A binder for CutA, a bacterial divalent-cation tolerance protein, faces a chemically mixed site. Helices, strands and loops place acidic side chains among aromatic and aliphatic ones, and any polar group that gives up its water there needs a new partner. The binder in this case is a nanobody of 125 residues.

The target sequence is: MKAVTLYITCSDETEARAIGKQLLTERLVACINILPAIQSLYWWNDEIQDDSETAFFAKTTEDKVDQIIKRIGELHSYDCPCVVALPIEKGNPAFLDWIVEQTKN

The starting nanobody is: EVQLQASGGGFVQPGGSLRLSCAASGYTDDINAIGWFRQAPGKEREFVSAISWVEFTLTYYADSVKGRFTISRDNSKNTVYLQMNSLRAEDTATYYCAPAKLRGKTFRAGDEAYWGQGTQVTVSS

Residues are numbered sequentially along each chain, without an antibody numbering scheme. Every structure here is a prediction, and every outcome is a computed assessment of the interface rather than a measurement.

At the outset, the nanobody's CDR1 meets the target loop running from His76 to Asp79. CDR2 lies against the target helices bearing Ala18 and Leu75, while CDR3 reaches the target's Tyr42, Trp44 and Asp51. Each round makes substitutions in the template, meaning the best design so far, and is judged against it.

The first round changes valine 54 to tyrosine and phenylalanine 56 to asparagine, both in CDR2, and the variant underperforms in silico by a wide margin. In the template, Val54 rests on the target's Leu75 and His76, and Phe56 covers its Ala18, Ile19, Gln22 and Leu75. The variant cannot be placed reliably, so its contacts are unknown. A small amide is probably a poor cover for this largely nonpolar patch, although the bulkier residue at 54 may share the blame.

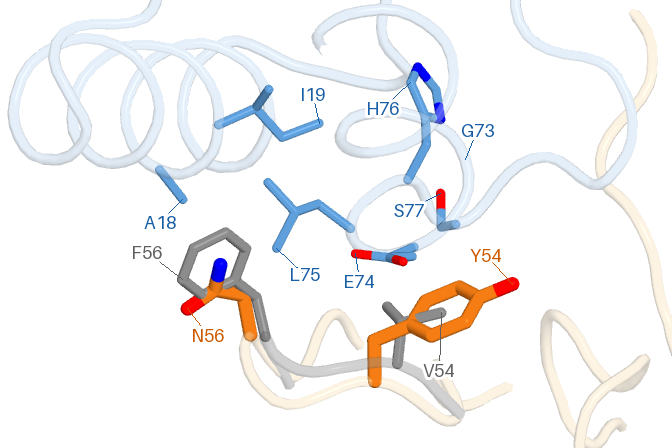
Valine 54 to tyrosine and phenylalanine 56 to asparagine, laid onto the template's pose near target Ala18, Ile19 and Leu75, with old side chains gray, new ones orange and target residues blue. In every panel, a dashed line is a polar contact in that particular model; only those that persist from model to model count as bonds in the text.

Round two changes only phenylalanine 56 to tyrosine, and it underperforms in silico. No dependable pose emerges. Since the sole addition is a hydroxyl, a reasonable inference is that the patch around the target's Ile19 and Leu75 lacks either room or a hydrogen-bond partner for it.

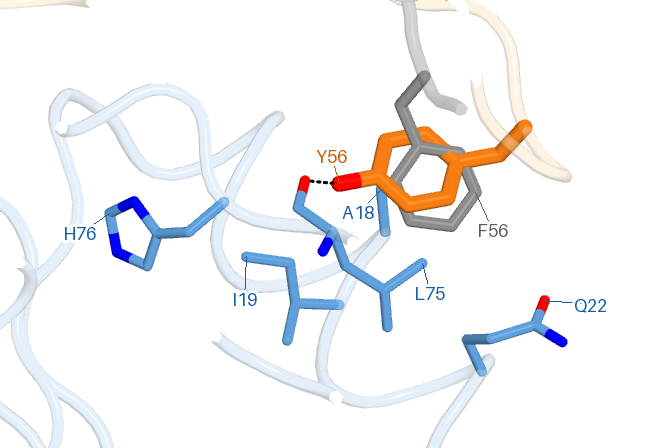
Phenylalanine 56 to tyrosine, beside target Ala18, Ile19, Gln22 and Leu75.

In round three, threonine 106 to tyrosine in CDR3 underperforms the template in silico. The threonine hydrogen-bonds to the target's Tyr42 and Asp51 and lies against its Trp44. Tyrosine keeps a hydroxyl but holds it much farther from the backbone, perhaps beyond those partners, though the variant's placement is too uncertain to tell.

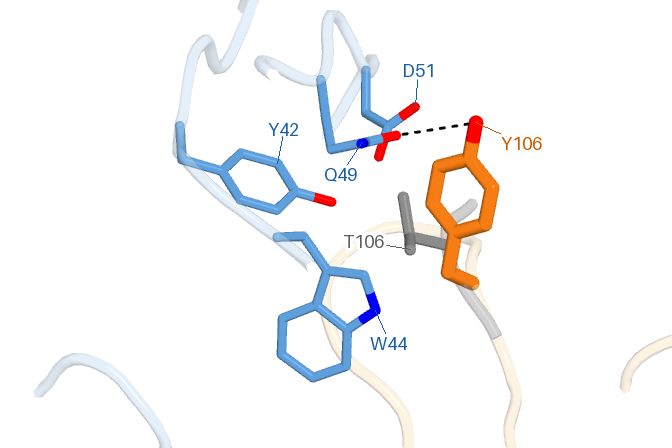
Threonine 106 to tyrosine, with target Tyr42, Trp44 and Asp51.

Round four pairs valine 54 to phenylalanine with phenylalanine 56 to tyrosine, and underperforms heavily in silico. The binding mode is again unresolved. The drop exceeds that for Tyr56 alone, suggesting that a ring at 54 adds its own cost, possibly by crowding the target's Leu75 and His76, where valine fits.

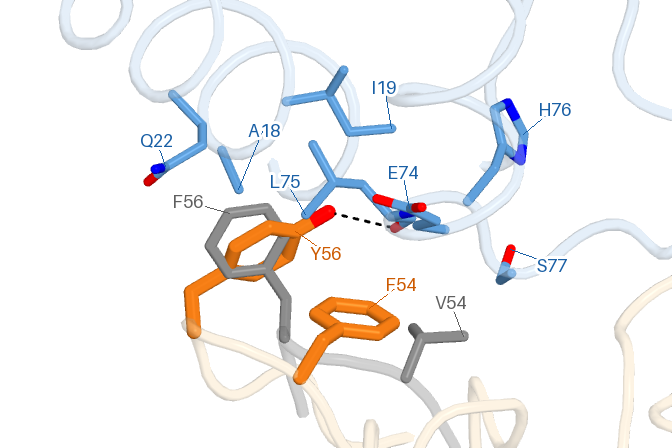
Valine 54 to phenylalanine and phenylalanine 56 to tyrosine, near target Ile19, Leu75 and His76.

With asparagine 32 to lysine in CDR1 and leucine 102 to arginine in CDR3, round five outperforms the template in silico. Asn32 hydrogen-bonds to the target backbone at His76 and Tyr78; lysine keeps these bonds and also reaches the backbone of Gly73. That is the end of a helix, where exposed carbonyls suit a positive charge. Arg102 preserves leucine's packing on the target's Ser77 and Tyr78, adding a hydrogen bond to its Ser11, a salt bridge to its Asp12 and a main-chain bond to Ser77. The framework's Tyr60 loses its own bond to the target's Ser11. Either substitution could account for the gain, and both enter the template.

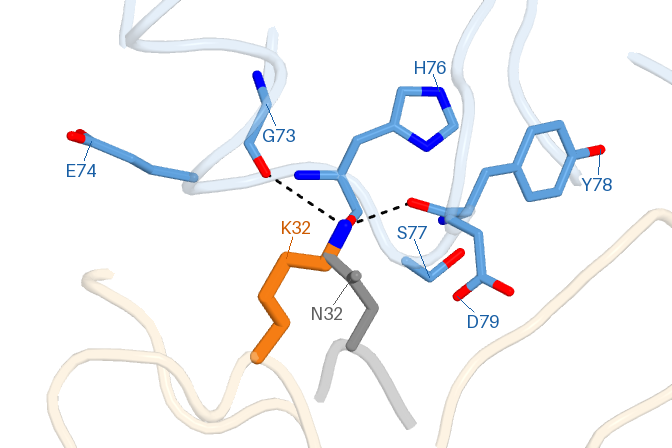
Asparagine 32 to lysine, with target Gly73, His76 and Tyr78.

Round six combines lysine 32 to asparagine, valine 54 to isoleucine and arginine 102 to leucine, and underperforms sharply in silico. It yields no trustworthy pose. The reversions remove the side chains behind the polar contacts just gained, which may explain much of the loss, and the effect of a slightly larger residue against the target's Leu75 cannot be separated from them.

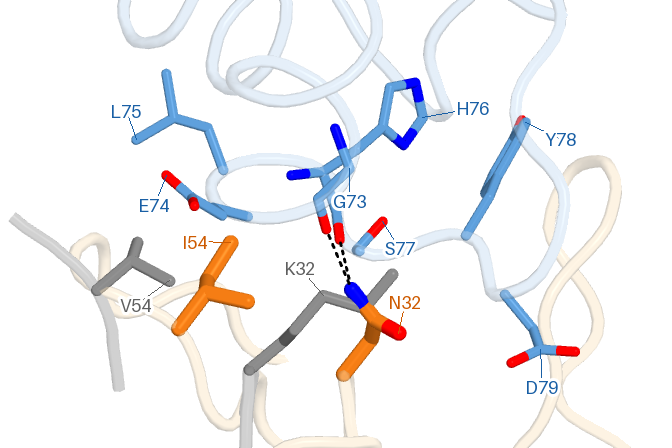
Lysine 32 to asparagine and valine 54 to isoleucine, along the target stretch from Gly73 to Asp79.

Glutamate 55 to arginine, the CDR2 substitution of round seven, underperforms by a large margin in silico. The glutamate forms a salt bridge with the target's Arg71 but also sits near its like-charged Glu26. Although the variant's position is uncertain, the result suggests that setting a long cation by Arg71 costs more than any attraction to Glu26 repays.

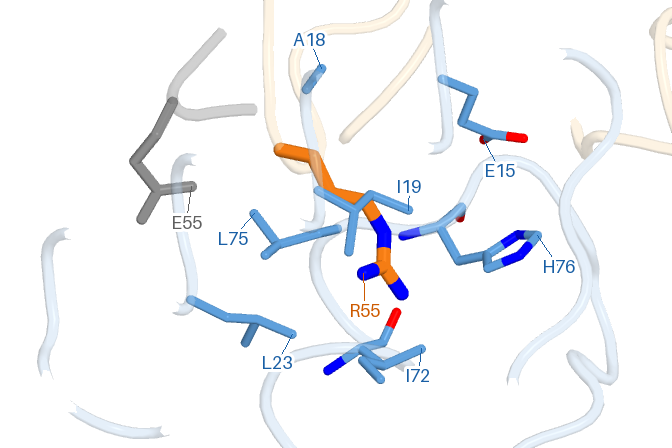
Glutamate 55 to arginine, laid onto the template's pose near target Ala18, Ile19 and Leu75.

In round eight, phenylalanine 56 to tyrosine accompanies lysine 101 to leucine in CDR3, and the pair greatly underperforms in silico. No firm pose is found. Tyr56 has already proved costly alone, and leucine cannot make the salt bridge that Lys101 forms with the target's Asp79, so both may contribute.

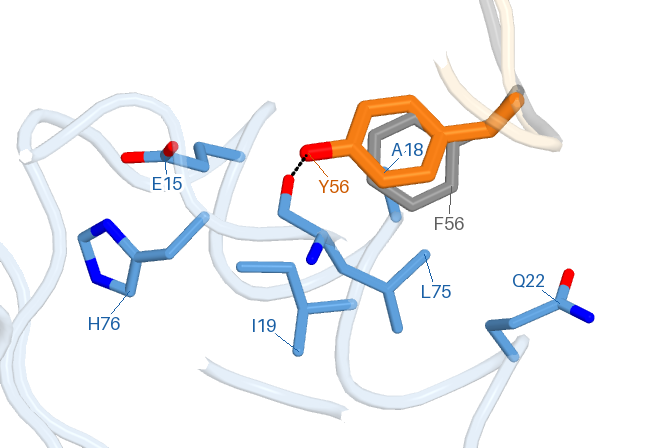
Phenylalanine 56 to tyrosine, with target Ala18, Ile19, Gln22 and Leu75.

Round nine changes glutamate 55 to asparagine, which underperforms in silico. Its contacts cannot be read reliably, but a neutral amide would remove both the repulsion from the target's Glu26 and the salt bridge to its Arg71. The salt bridge appears to matter more, consistent with neutralizing this position costing less than reversing its charge.

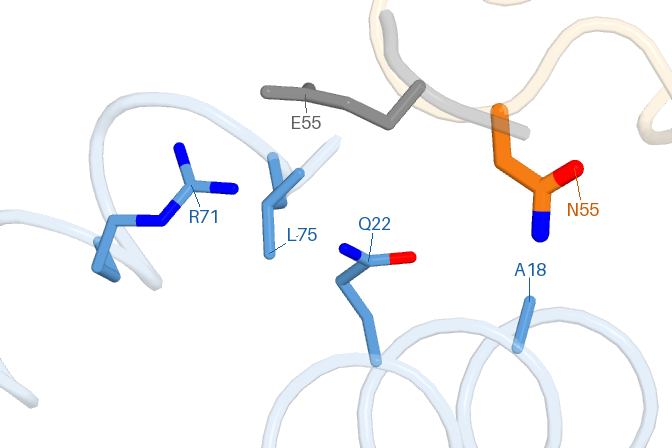
Glutamate 55 to asparagine, laid onto the template's pose beside target Gln22, Arg71 and Leu75.

Round ten brings glycine 104 to methionine in CDR3, and it outperforms the template in silico by a wide margin. The glycine only grazes the target, whereas methionine settles against the target's Tyr42 and Tyr78. A flexible, sulfur-bearing side chain suits aromatic rings and plausibly fills space that glycine leaves empty. Nearby, the binder's Arg102 shifts its main-chain hydrogen bond from the target's Ser77 to Asp79. Met104 is carried forward.

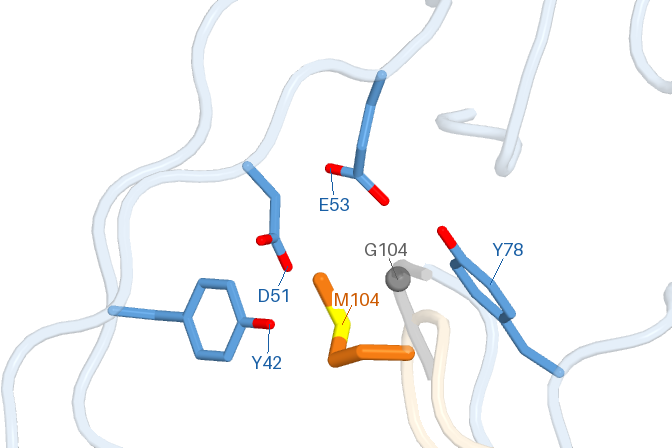
Glycine 104 to methionine, with target Tyr42, Asp51 and Tyr78.

Phenylalanine 56 to tryptophan, arginine 103 to glutamine and methionine 104 to glycine make up round eleven, which underperforms severely in silico. The complex is not predicted with confidence. Glycine gives up the packing on the target's tyrosines, glutamine cannot keep Arg103's salt bridge to the target's Asp79, and tryptophan may be too large for the helical patch. Their individual shares are unknown.

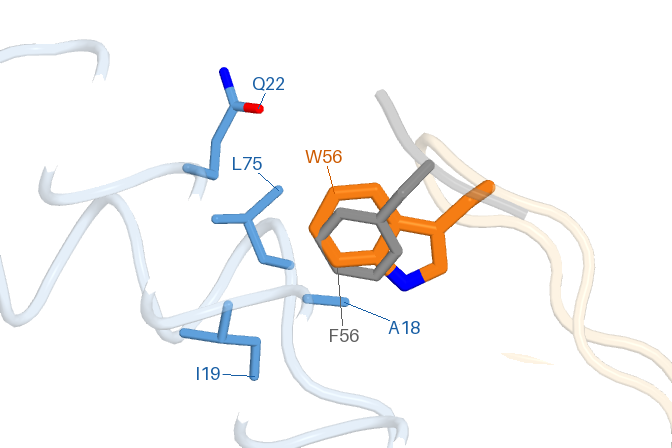
Phenylalanine 56 to tryptophan, beside target Ala18, Ile19, Gln22 and Leu75.

Round twelve changes alanine 33 to methionine in CDR1, with serine 52 to leucine and glutamate 55 to aspartate in CDR2, and outperforms the template in silico. Neither Ala33 nor the binder's Ser52 has a steady target contact. Leu52 now lies against the target's Ser77, as does the framework's Tyr60, while Met33 just brushes it. The shorter Asp55 retains the salt bridge to the target's Arg71 and adds contact with its Leu75, though it remains near Glu26. Closer packing may underlie the gain, but no single substitution can be credited. All three join the template.

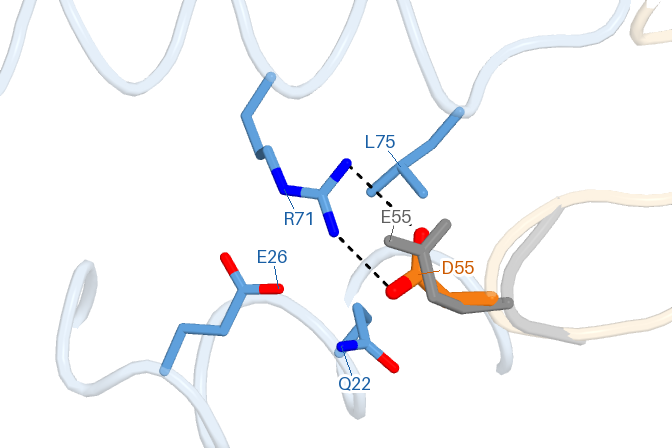
Glutamate 55 to aspartate, with target Gln22, Glu26, Arg71 and Leu75.

In round thirteen, aspartate 55 to isoleucine, leucine 58 to threonine and arginine 108 to glutamine together underperform steeply in silico. Ile55 still touches the target's Gln22 and Leu75 but cannot pair with Arg71. In CDR2, Thr58 loses leucine's contact with the target's Glu15, and in CDR3, Gln108 gives up a salt bridge to the target's Asp79. The lost charge pairs are a likely cause, though the binder's Phe56 also slips off the target's Ile19.

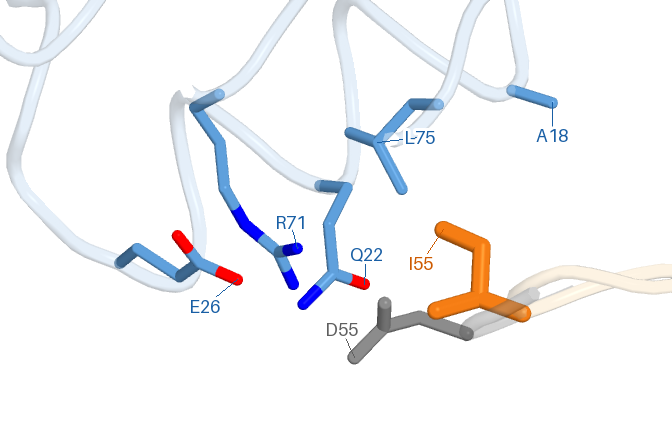
Aspartate 55 to isoleucine, among target Gln22, Glu26, Arg71 and Leu75.

Round fourteen makes aspartate 55 to serine, leucine 58 to tryptophan and lysine 105 to arginine, and falls far short, underperforming in silico. Ser55 offers the target's Arg71 a hydrogen bond in place of a salt bridge. Trp58 lies on the target's Thr14 and Ala18 rather than Glu15. Arg105, in CDR3, gains a salt bridge to the target's Asp51 but loses lysine's bond to the backbone of the target's Ser52. The new contacts evidently do not compensate, and the missing charge at 55 is again a suspect.

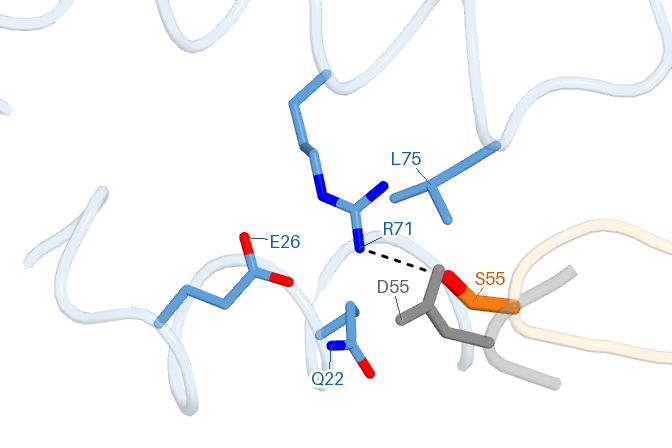
Aspartate 55 to serine, with target Gln22, Glu26, Arg71 and Leu75.

The variant of round fifteen, arginine 102 to alanine, underperforms in silico. Alanine still bonds through its main chain to the target's Asp79, adds a similar bond to Ser77 and touches Tyr78. It lacks arginine's side-chain hydrogen bonds to the target's Ser11 and Ser77, and its packing on the latter, so the side chain seems to contribute beyond what the backbone provides.

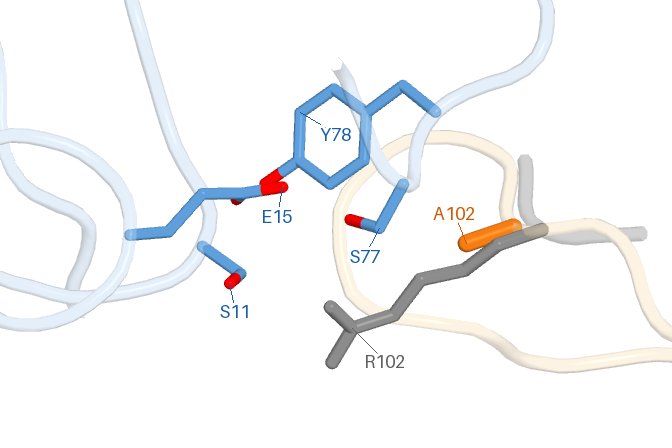
Arginine 102 to alanine, near target Ser11, Ser77 and Tyr78.

Leucine 52 to arginine, in round sixteen, underperforms dramatically in silico. Arginine leaves the target's Ser77 for its Leu75, packing there and hydrogen-bonding to the backbone, while the binder's Val54 loses contact with that same leucine. The new bond may be poor payment for disturbed packing and a charge drawn out of water.

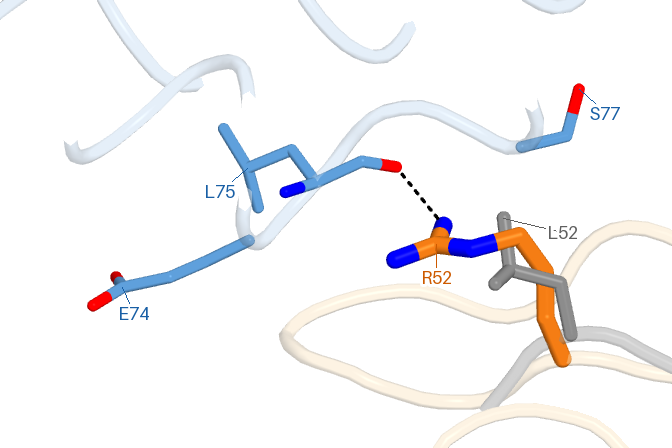
Leucine 52 to arginine, with target Glu74, Leu75 and Ser77.

Round seventeen combines leucine 52 to isoleucine, arginine 102 to lysine and arginine 103 to methionine, and underperforms in silico by a large margin. Ile52 still meets the target's Ser77, but the binder's Tyr60 no longer does. Lys102 keeps the hydrogen bond to the target's Ser11 and drops the one to Ser77. Met103 stays against the target's Trp44 and Asp79, without the salt bridge or the contact with Cys80. Much of the packing survives, hinting that the arginines' polar interactions matter, although no substitution is isolated.

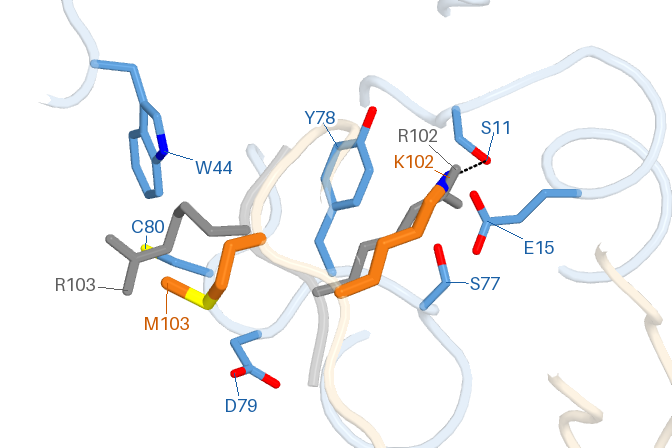
Arginine 102 to lysine and arginine 103 to methionine, with target Ser11, Trp44, Ser77 and Asp79.

The best design is the template from round twelve, which carries Lys32, Met33, Leu52, Asp55, Arg102 and Met104. It far outperforms the starting nanobody in silico, and its interface is predicted with confidence.

Its sequence is: EVQLQASGGGFVQPGGSLRLSCAASGYTDDIKMIGWFRQAPGKEREFVSAILWVDFTLTYYADSVKGRFTISRDNSKNTVYLQMNSLRAEDTATYYCAPAKRRMKTFRAGDEAYWGQGTQVTVSS

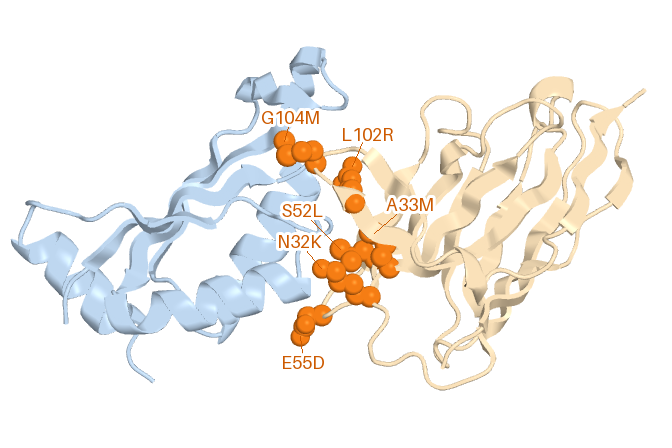
The final complex, with the target pale blue, the nanobody pale orange and the side chains that differ from the start as orange spheres.

Along the target's helices, the predictions favor a nonpolar CDR2 surface with an acidic anchor. This means Phe56 over the target's Ala18, Ile19 and Leu75, a compact Val54 beside it, and aspartate or glutamate at 55 facing the target's Arg71. At the target's loop from His76 to Asp79, they favor leucine at binder position 52 against Ser77 and arginine at 102 linking Ser77 with Ser11. The best design also sets Lys32 against the target backbone and Arg103 and Arg108 against its Asp79, though these are not tested singly. Methionine at 104, against the target's Tyr42, gives the clearest gain from one substitution. The predictions disfavor tyrosine at 56 or 106, an aromatic ring at 54, arginine at 52, alanine at 102, and removing or reversing the negative charge at 55.